# Mutating a nanobody against a UPF0033 domain-containing protein

Target sequence: MAEIKFVSGMRADATEDVVFRMCPMHLMRTEDRMKELEKGQILEVITDYEGSLNDIPEWCRKTGNELIGVDDSGEFFKFYIRKTSD

Starting nanobody, numbered sequentially rather than by an antibody scheme: QVQLQESGGGLVQAGGSLRLSCAASGSIFTFNSMGWYRQAPGKQRELVAHSHINGVTIYADSVKGRFTISRDNAKNTVYLQMNSLKPEDTAVYYCNARRFLARGRRENYWGQGTQVTVSS

Modelled complex:
Amino acid sequence: MAEIKFVSGMRADATEDVVFRMCPMHLMRTEDRMKELEKGQILEVITDYEGSLNDIPEWCRKTGNELIGVDDSGEFFKFYIRKTSD
Amino acid sequence: QVQLQESGGGLVQAGGSLRLSCAASGSIFTFNSMGWYRQAPGKQRELVAHSHINGVTIYADSVKGRFTISRDNAKNTVYLQMNSLKPEDTAVYYCNARRFLARGRRENYWGQGTQVTVSS
């Protein structure tokens, strides 16, 4: 059972808009965009896909990136993911 | 049409517990998520917790570990178990239910609110 922290008003260093993307495209674009970031930077991922509530936390766990939280209060989900630094 | 009725609010001492319930009526569909917002006097309404139909739960950081959200889909009802209550939890608690229709479209339904007052 996944529990995710709610966040709002977060600032991100980059935004990846994957609205209307489904498995696996939303994760592939997230992974590609994350490669462009430096450790410690935050990626905002915007999606309408309800399955992302499972997929993004799992992706973060598998890749070692930190899921800061999600804003699920608006029209789209907005996930905030920190590229993990040493 | 769709009506959400909250219950379980009241006055409780700090450290105590309450269980809120919200029953939906007038709907033959299952909501994509059900949950709770709260609003204290002079403050903006804030999310407390939401439970999505796929089993994912989302909590405000201020209540994580103390509050537990659960759903009974057969009864179209959402519950909020509130433990270790603090005076800062004093607010009107509003039930919220969401239906996702098309990509990007969301319908929101709101209850009338139930008062929770936590005294020191």

All structures and effects on binding are computed estimates, untested by experiment.

## Mutant 1

Is p.Gly104Leu/p.Arg106His predicted to bind more strongly or more weakly than the starting design?

Result: Much more weakly, so it is discarded.

In the binder's CDR3, Gly104 only grazes the target, while Arg106 hydrogen-bonds to the backbone of target Asp72, Gly74 and Glu75 and rests against Glu75 and Phe77. The mutant has no reliable pose. Histidine's shorter reach or leucine's bulk could be responsible.

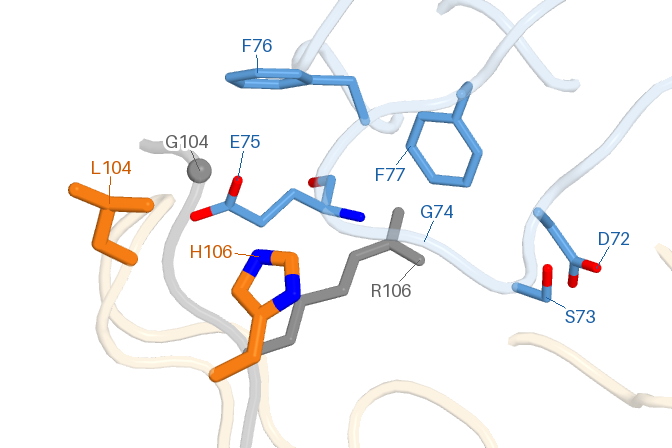
p.Gly104Leu/p.Arg106His overlaid on the earlier pose near target Asp72 to Phe77, with old side chains gray, new ones orange and target residues blue. These views use one predicted model apiece and draw its polar contacts as dashes; the text counts only contacts that most of the models share.

## Mutant 2

What is the predicted impact of p.Ile58Arg/p.Arg98Leu on binding strength?

Result: It falls sharply, and neither mutation is kept.

The binder's Ile58 (CDR2) lies against target Phe6, Val70 and Asp72, and its Arg98 (CDR3) forms a salt bridge with Asp72. The mutant puts charge into a largely nonpolar patch and removes that bridge. No convincing pose emerges, and the two effects cannot be separated.

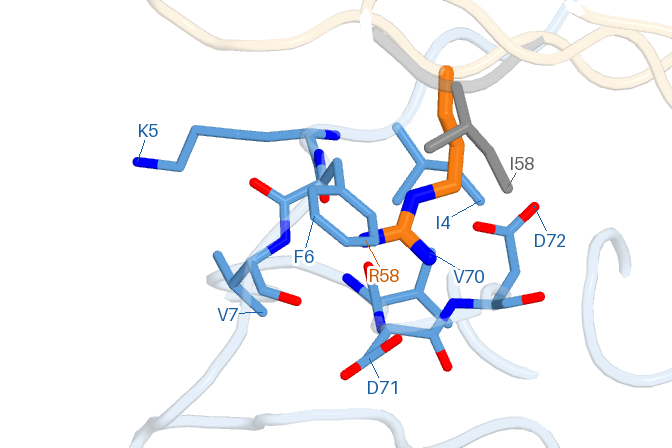
p.Ile58Arg overlaid on the earlier pose near target Phe6, Val70 and Asp72.

## Mutant 3

Is p.Arg98His/p.Arg103Ser expected to help binding, hinder it, or neither?

Result: A major hindrance, so it is set aside.

Histidine, shorter and mostly neutral, is unlikely to reproduce binder Arg98's salt bridge to target Asp72. Binder Arg103 (CDR3) only brushes target Phe20. The mutant's placement is uncertain, and neither mutation can be singled out.

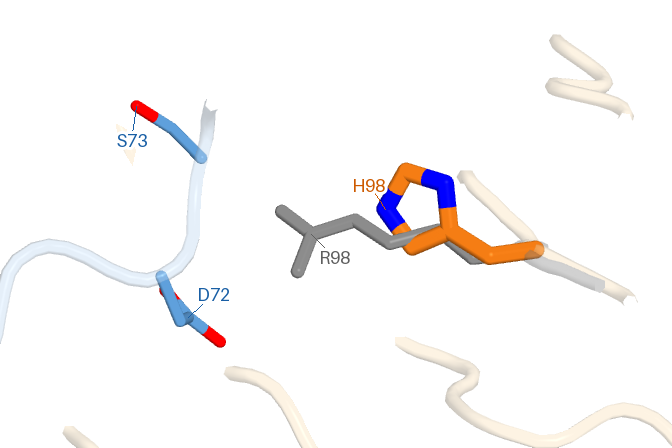
p.Arg98His overlaid on the earlier pose near target Asp72 and Ser73.

## Mutant 4

Is p.Ile58Thr modeled as a stronger or weaker binder than the best design so far?

Result: A far weaker one, and it is dropped.

Threonine keeps isoleucine's branching but is smaller and polar, and the binder no longer docks convincingly. The patch around target Phe6 and Val70 probably needs fuller hydrophobic cover.

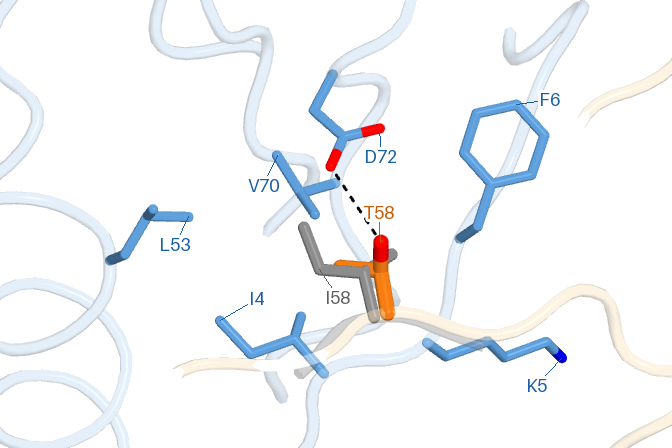
p.Ile58Thr near target Phe6, Val70 and Asp72.

## Mutant 5

How does p.Arg103Gly affect computed binding strength?

Result: It is essentially unaffected, and Arg103 stays.

Arginine and glycine alike make only glancing contact with target Phe20, so this binder side chain seems to contribute little in this design.

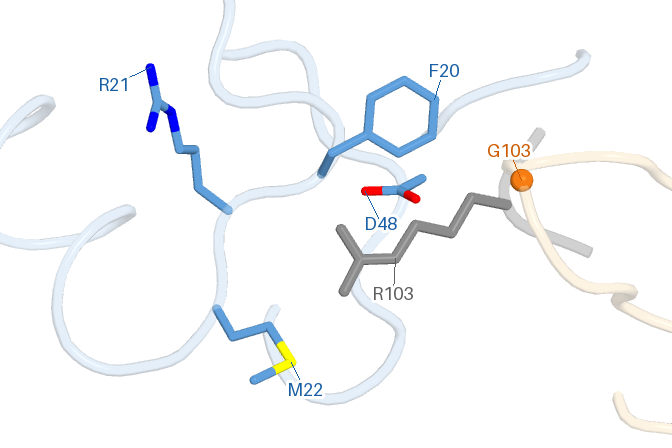
p.Arg103Gly near target Phe20 and Arg21.

## Mutant 6

What is the predicted verdict on p.His52Trp/p.Tyr59Trp: help, hindrance or neither?

Result: A help, making this the best design so far.

In CDR2, binder Trp52 retains histidine's hydrogen bond to target Asp72 and its packing against Leu53 and Phe77, while its larger ring adds packing against Glu50 and Asp72. Binder Trp59, like tyrosine, touches target Glu3 and makes backbone hydrogen bonds with Ile4 and Phe6. The added contacts point to Trp52, but neither mutation is tested alone here.

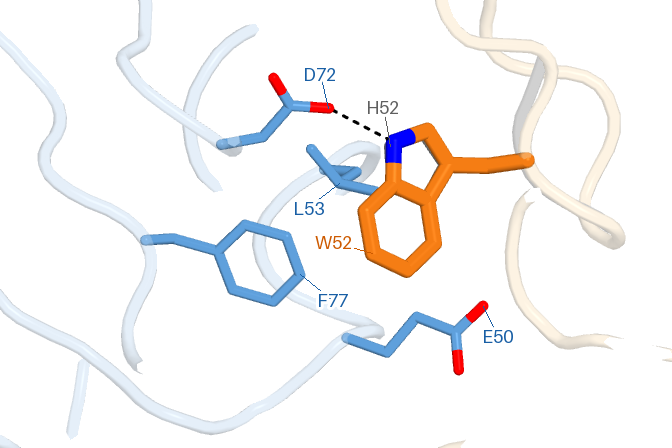
p.His52Trp near target Glu50, Leu53, Asp72 and Phe77.

## Mutant 7

Should p.Val56Ala/p.Arg98Leu bind more strongly or more weakly than the best design so far?

Result: Far more weakly in the model, so it is rejected.

Binder Val56 (CDR2) sits against target Ile4 and Leu53, which alanine would cover less well. Leucine cannot supply binder Arg98's hydrogen bond to the target's Asp72 backbone. Either change might explain the lack of a dependable pose.

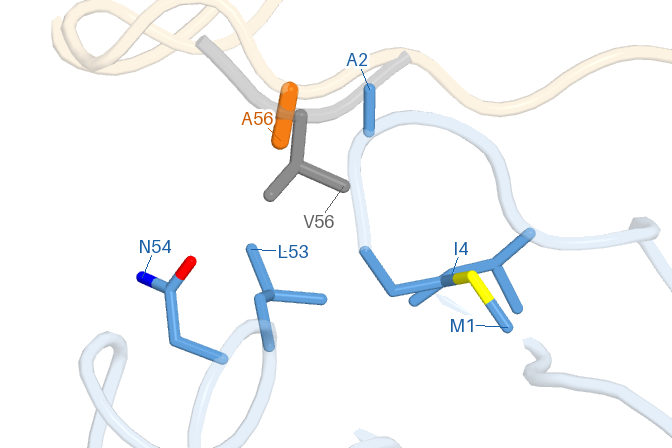
p.Val56Ala overlaid on the earlier pose near target Ile4 and Leu53.

## Mutant 8

What does p.Ile53Leu do to predicted binding strength?

Result: It stays about level, and Ile53 remains.

Either isomer at this binder CDR2 position merely skims target Glu50, which probably leaves little to gain or lose.

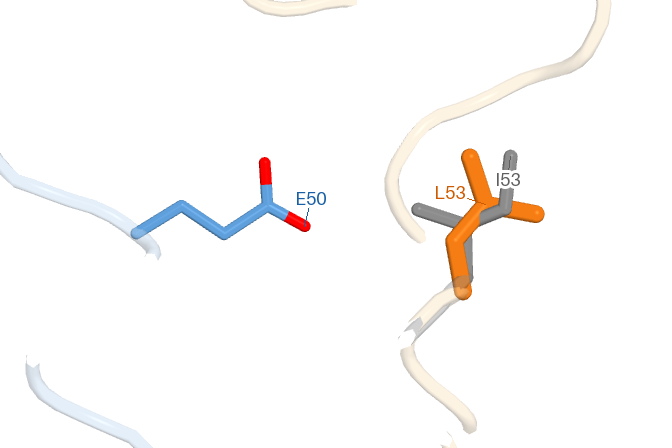
p.Ile53Leu beside target Glu50.

## Mutant 9

Does the model count p.Ile58Pro as a help, a hindrance, or neither?

Result: A severe hindrance, and Ile58 stays.

No trustworthy pose is found. Proline offers less reach toward target Phe6 and Val70. It may also distort the binder strand whose residues 57 and 59 pair with the target's backbone.

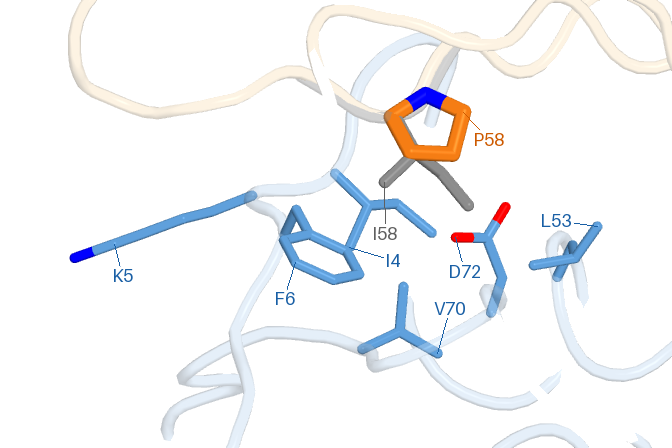
p.Ile58Pro near target Ile4, Phe6 and Val70.

## Mutant 10

Is p.Trp52Tyr predicted to be stronger or weaker than the best design so far?

Result: Stronger, and it is carried forward.

Binder Tyr52 still contacts target Glu50, Leu53 and Phe77 and hydrogen-bonds to Asp72, though it no longer packs against Asp72. Binder Arg106 regains contact with Phe77, which may contribute to the gain.

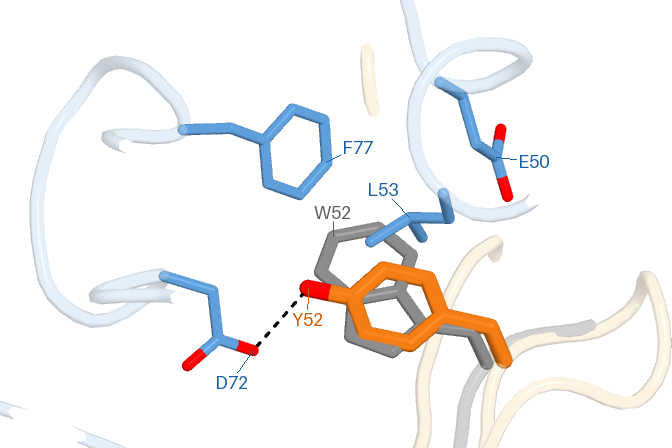
p.Trp52Tyr near target Glu50, Leu53, Asp72 and Phe77.

## Mutant 11

What is the expected impact of p.Tyr52Trp/p.Arg98Met on binding strength?

Result: It increases, and both mutations are carried forward.

Binder Trp52 packs against target Asp72 again, while Met98 gives up arginine's salt bridge and makes no lasting target contact. Binder Arg106 leaves target Phe77, but Ile58 reaches target Ile4, and Arg103 settles against target Phe20 and hydrogen-bonds to the Arg21 backbone.

This design differs from mutant 6 only by Met98 and surpasses the design that beat it. Methionine therefore appears beneficial, perhaps by letting CDR3 settle differently.

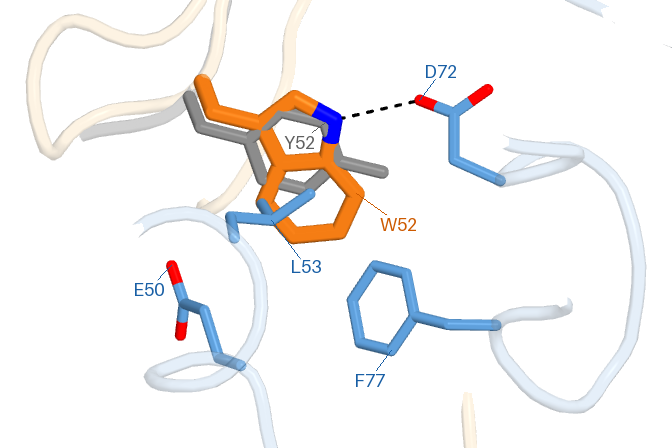
p.Tyr52Trp near target Glu50, Leu53, Asp72 and Phe77.

## Mutant 12

Is p.Thr57Ser/p.Gly104Ser predicted to help, hinder, or do neither?

Result: It hinders greatly and is discarded.

Binder Thr57 (CDR2) pairs with target Ala2 and Ile4 through its backbone, and Gly104 lightly touches target Phe20, Asp48, Glu75 and Phe76. The mutant has no credible pose. Serine may support the strand less well at 57 or disturb the loop at 104.

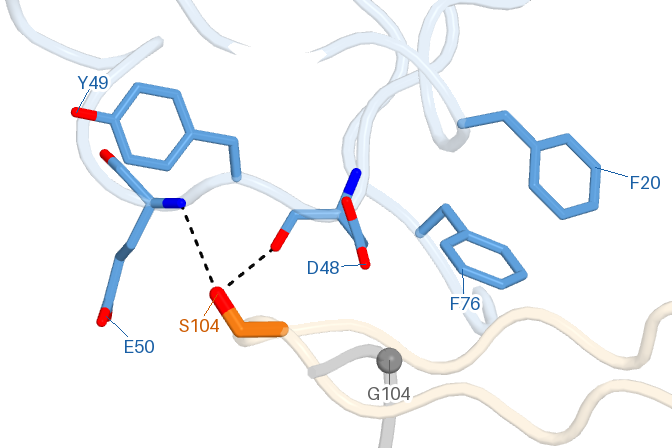
p.Gly104Ser near target Phe20, Asp48 and Phe76.

## Mutant 13

Is p.Gly104Ala computed to bind more strongly or more weakly than the best design so far?

Result: Much more weakly, so Gly104 stays.

Alanine gains packing against target Asp48 and Phe76. However, binder Ile58 loses target Ile4, and binder Trp59 and Arg103 lose hydrogen bonds to target Glu3 and Arg21, respectively. Even a methyl group may be too much here, or the loop may need glycine's flexibility.

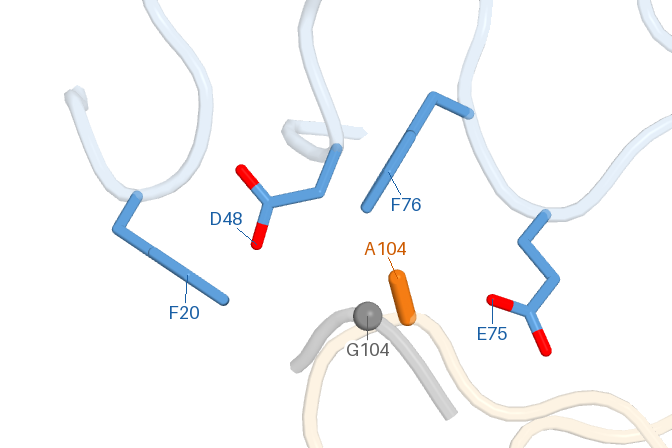
p.Gly104Ala near target Asp48 and Phe76.

## Mutant 14

How does p.Val56Glu/p.Arg103Lys change predicted binding strength?

Result: It drops steeply, and neither mutation is adopted.

Glutamate brings charge to where binder Val56 meets the nonpolar target Ile4 and Leu53. Binder Arg103 now engages target Phe20 and Arg21 and forms a salt bridge with Asp48. Lysine keeps its charge but not its flat, multi-donor tip. With no reliable pose, both mutations remain suspects.

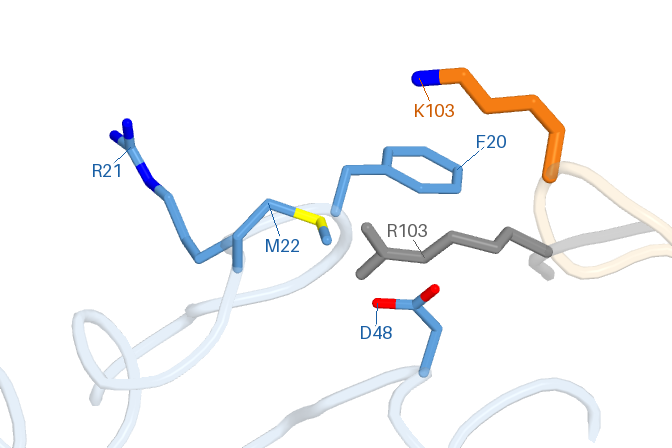
p.Arg103Lys overlaid on the earlier pose near target Phe20, Arg21 and Asp48.

## Mutant 15

What is the model's verdict on p.Val56Ile/p.Phe100Tyr: help, hindrance or neither?

Result: A large hindrance, so it is dropped.

Binder Ile56 keeps valine's contacts and adds target Asn54. In CDR3, Tyr100 keeps phenylalanine's contact with target Glu50 but loses Phe77. Binder Ile58 also loses target Ile4, and Arg103 loses target Phe20 and Arg21. Added bulk at either site may disturb the fit.

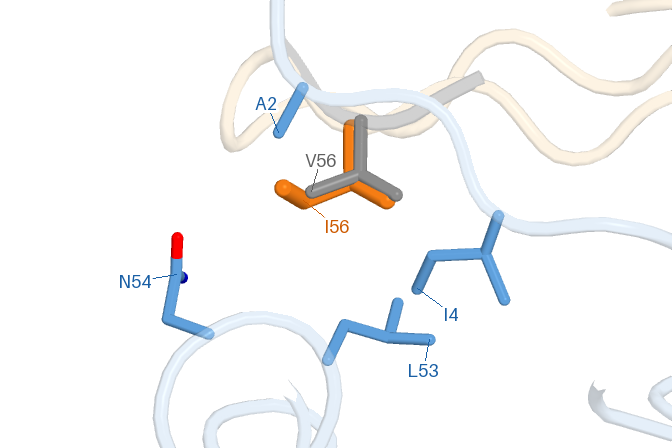
p.Val56Ile near target Ile4, Leu53 and Asn54.

## Mutant 16

Is p.His50Asp expected to be stronger or weaker than the best design so far?

Result: Far weaker, and His50 stays.

Binder His50 (CDR2) touches and hydrogen-bonds to target Asp72. Aspartate instead puts two negative charges close together, and they probably repel. Binder Trp52, Ile58 and Arg103 also lose contacts.

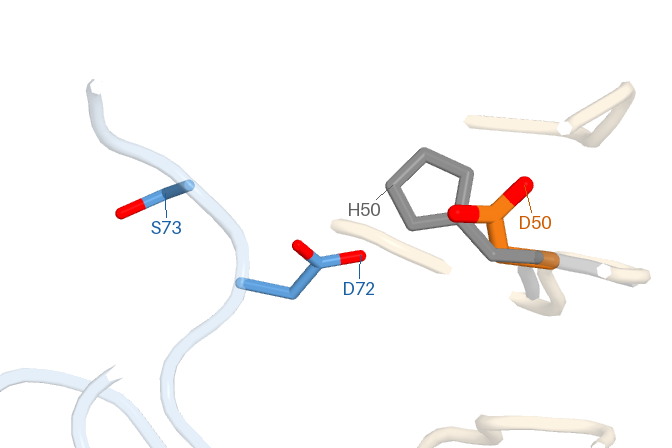
p.His50Asp near target Asp72 and Ser73.

## Mutant 17

What is the computed impact of p.Arg106Trp on binding strength?

Result: It decreases greatly, so Arg106 stays.

Binder Arg106 hydrogen-bonds to the backbone of target Asp72, Gly74 and Glu75, whereas tryptophan finds no stable contact. The binder shifts, and its Phe100 leaves target Glu50 and Phe77. Arginine's long reach and multiple donors likely anchor CDR3.

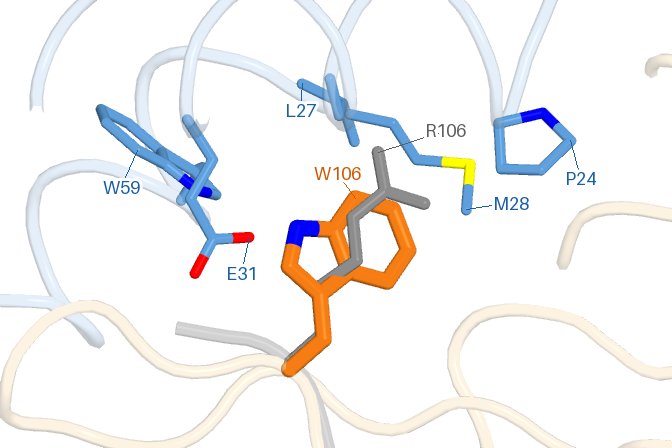
p.Arg106Trp, with the old binder overlaid on the new pose, near target Pro24, Leu27, Met28 and Glu31.

## Mutant 18

Is p.Ile58Phe/p.Phe100Met predicted to be a help, a hindrance, or neither?

Result: A major hindrance, and it is not kept.

Binder Phe58 adds target Leu53 to isoleucine's contacts, but Met100 loses phenylalanine's packing against target Glu50 and Phe77. Binder His50, Trp59 and Arg103 lose contacts too. Crowding at 58, the missing ring at 100, or both could be the cause.

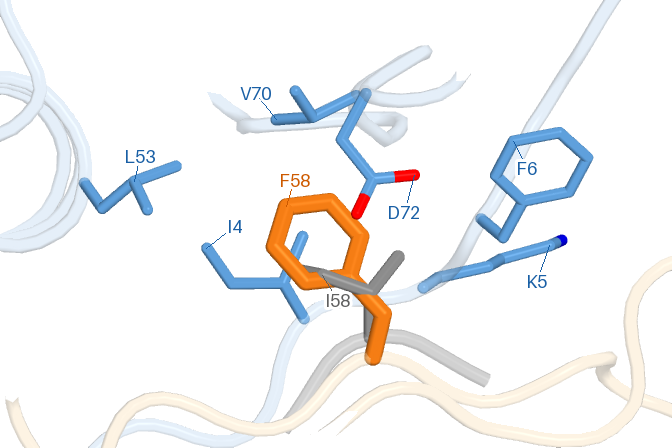
p.Ile58Phe near target Ile4, Phe6, Leu53 and Val70.

## The best design and what the target favors

The overall best is mutant 11, p.His52Trp/p.Tyr59Trp/p.Arg98Met relative to the start. It has a confidently modeled interface and is predicted to bind far better than the starting design.

Final sequence: QVQLQESGGGLVQAGGSLRLSCAASGSIFTFNSMGWYRQAPGKQRELVAHSWINGVTIWADSVKGRFTISRDNAKNTVYLQMNSLKPEDTAVYYCNAMRFLARGRRENYWGQGTQVTVSS

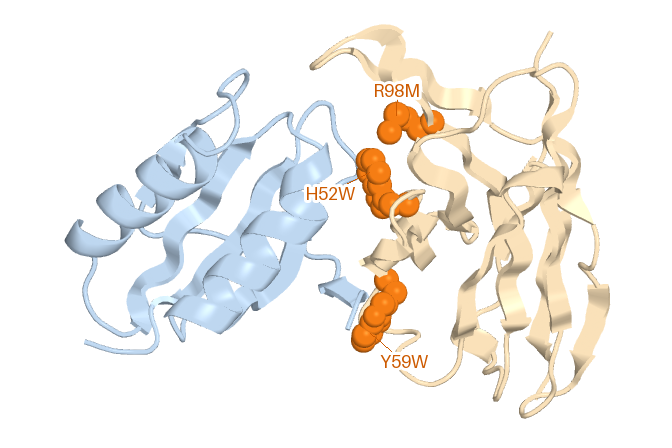
The final complex, with the target pale blue, the binder pale orange and side chains that differ from the start as orange spheres.

In CDR2, the predictions favor backbone pairing between binder residues 57 and 59 and target Ala2, Ile4 and Phe6. Nonpolar Val56 and Ile58 cover target Ile4, Phe6, Leu53 and Val70, with isoleucine preferred over threonine or proline at 58. Target Asp72 suits hydrogen-bonding partners: histidine at binder position 50, and tryptophan or tyrosine at 52, whose ring also meets target Leu53 and Phe77.

In CDR3, they favor Arg106 against the backbone of the target's Asp72 to Glu75 loop, and glycine at 104. Binder Phe100 covers target Glu50 and Phe77, and Arg103 engages target Phe20, Arg21 and Asp48, although their replacements in this design are tested only alongside other mutations. The salt bridge from binder position 98 appears dispensable, since methionine does better.

The predictions argue against negative charge beside target Asp72, polar or strand-breaking residues at binder position 58, added bulk at 104, and trading away arginine's hydrogen bonds at 106.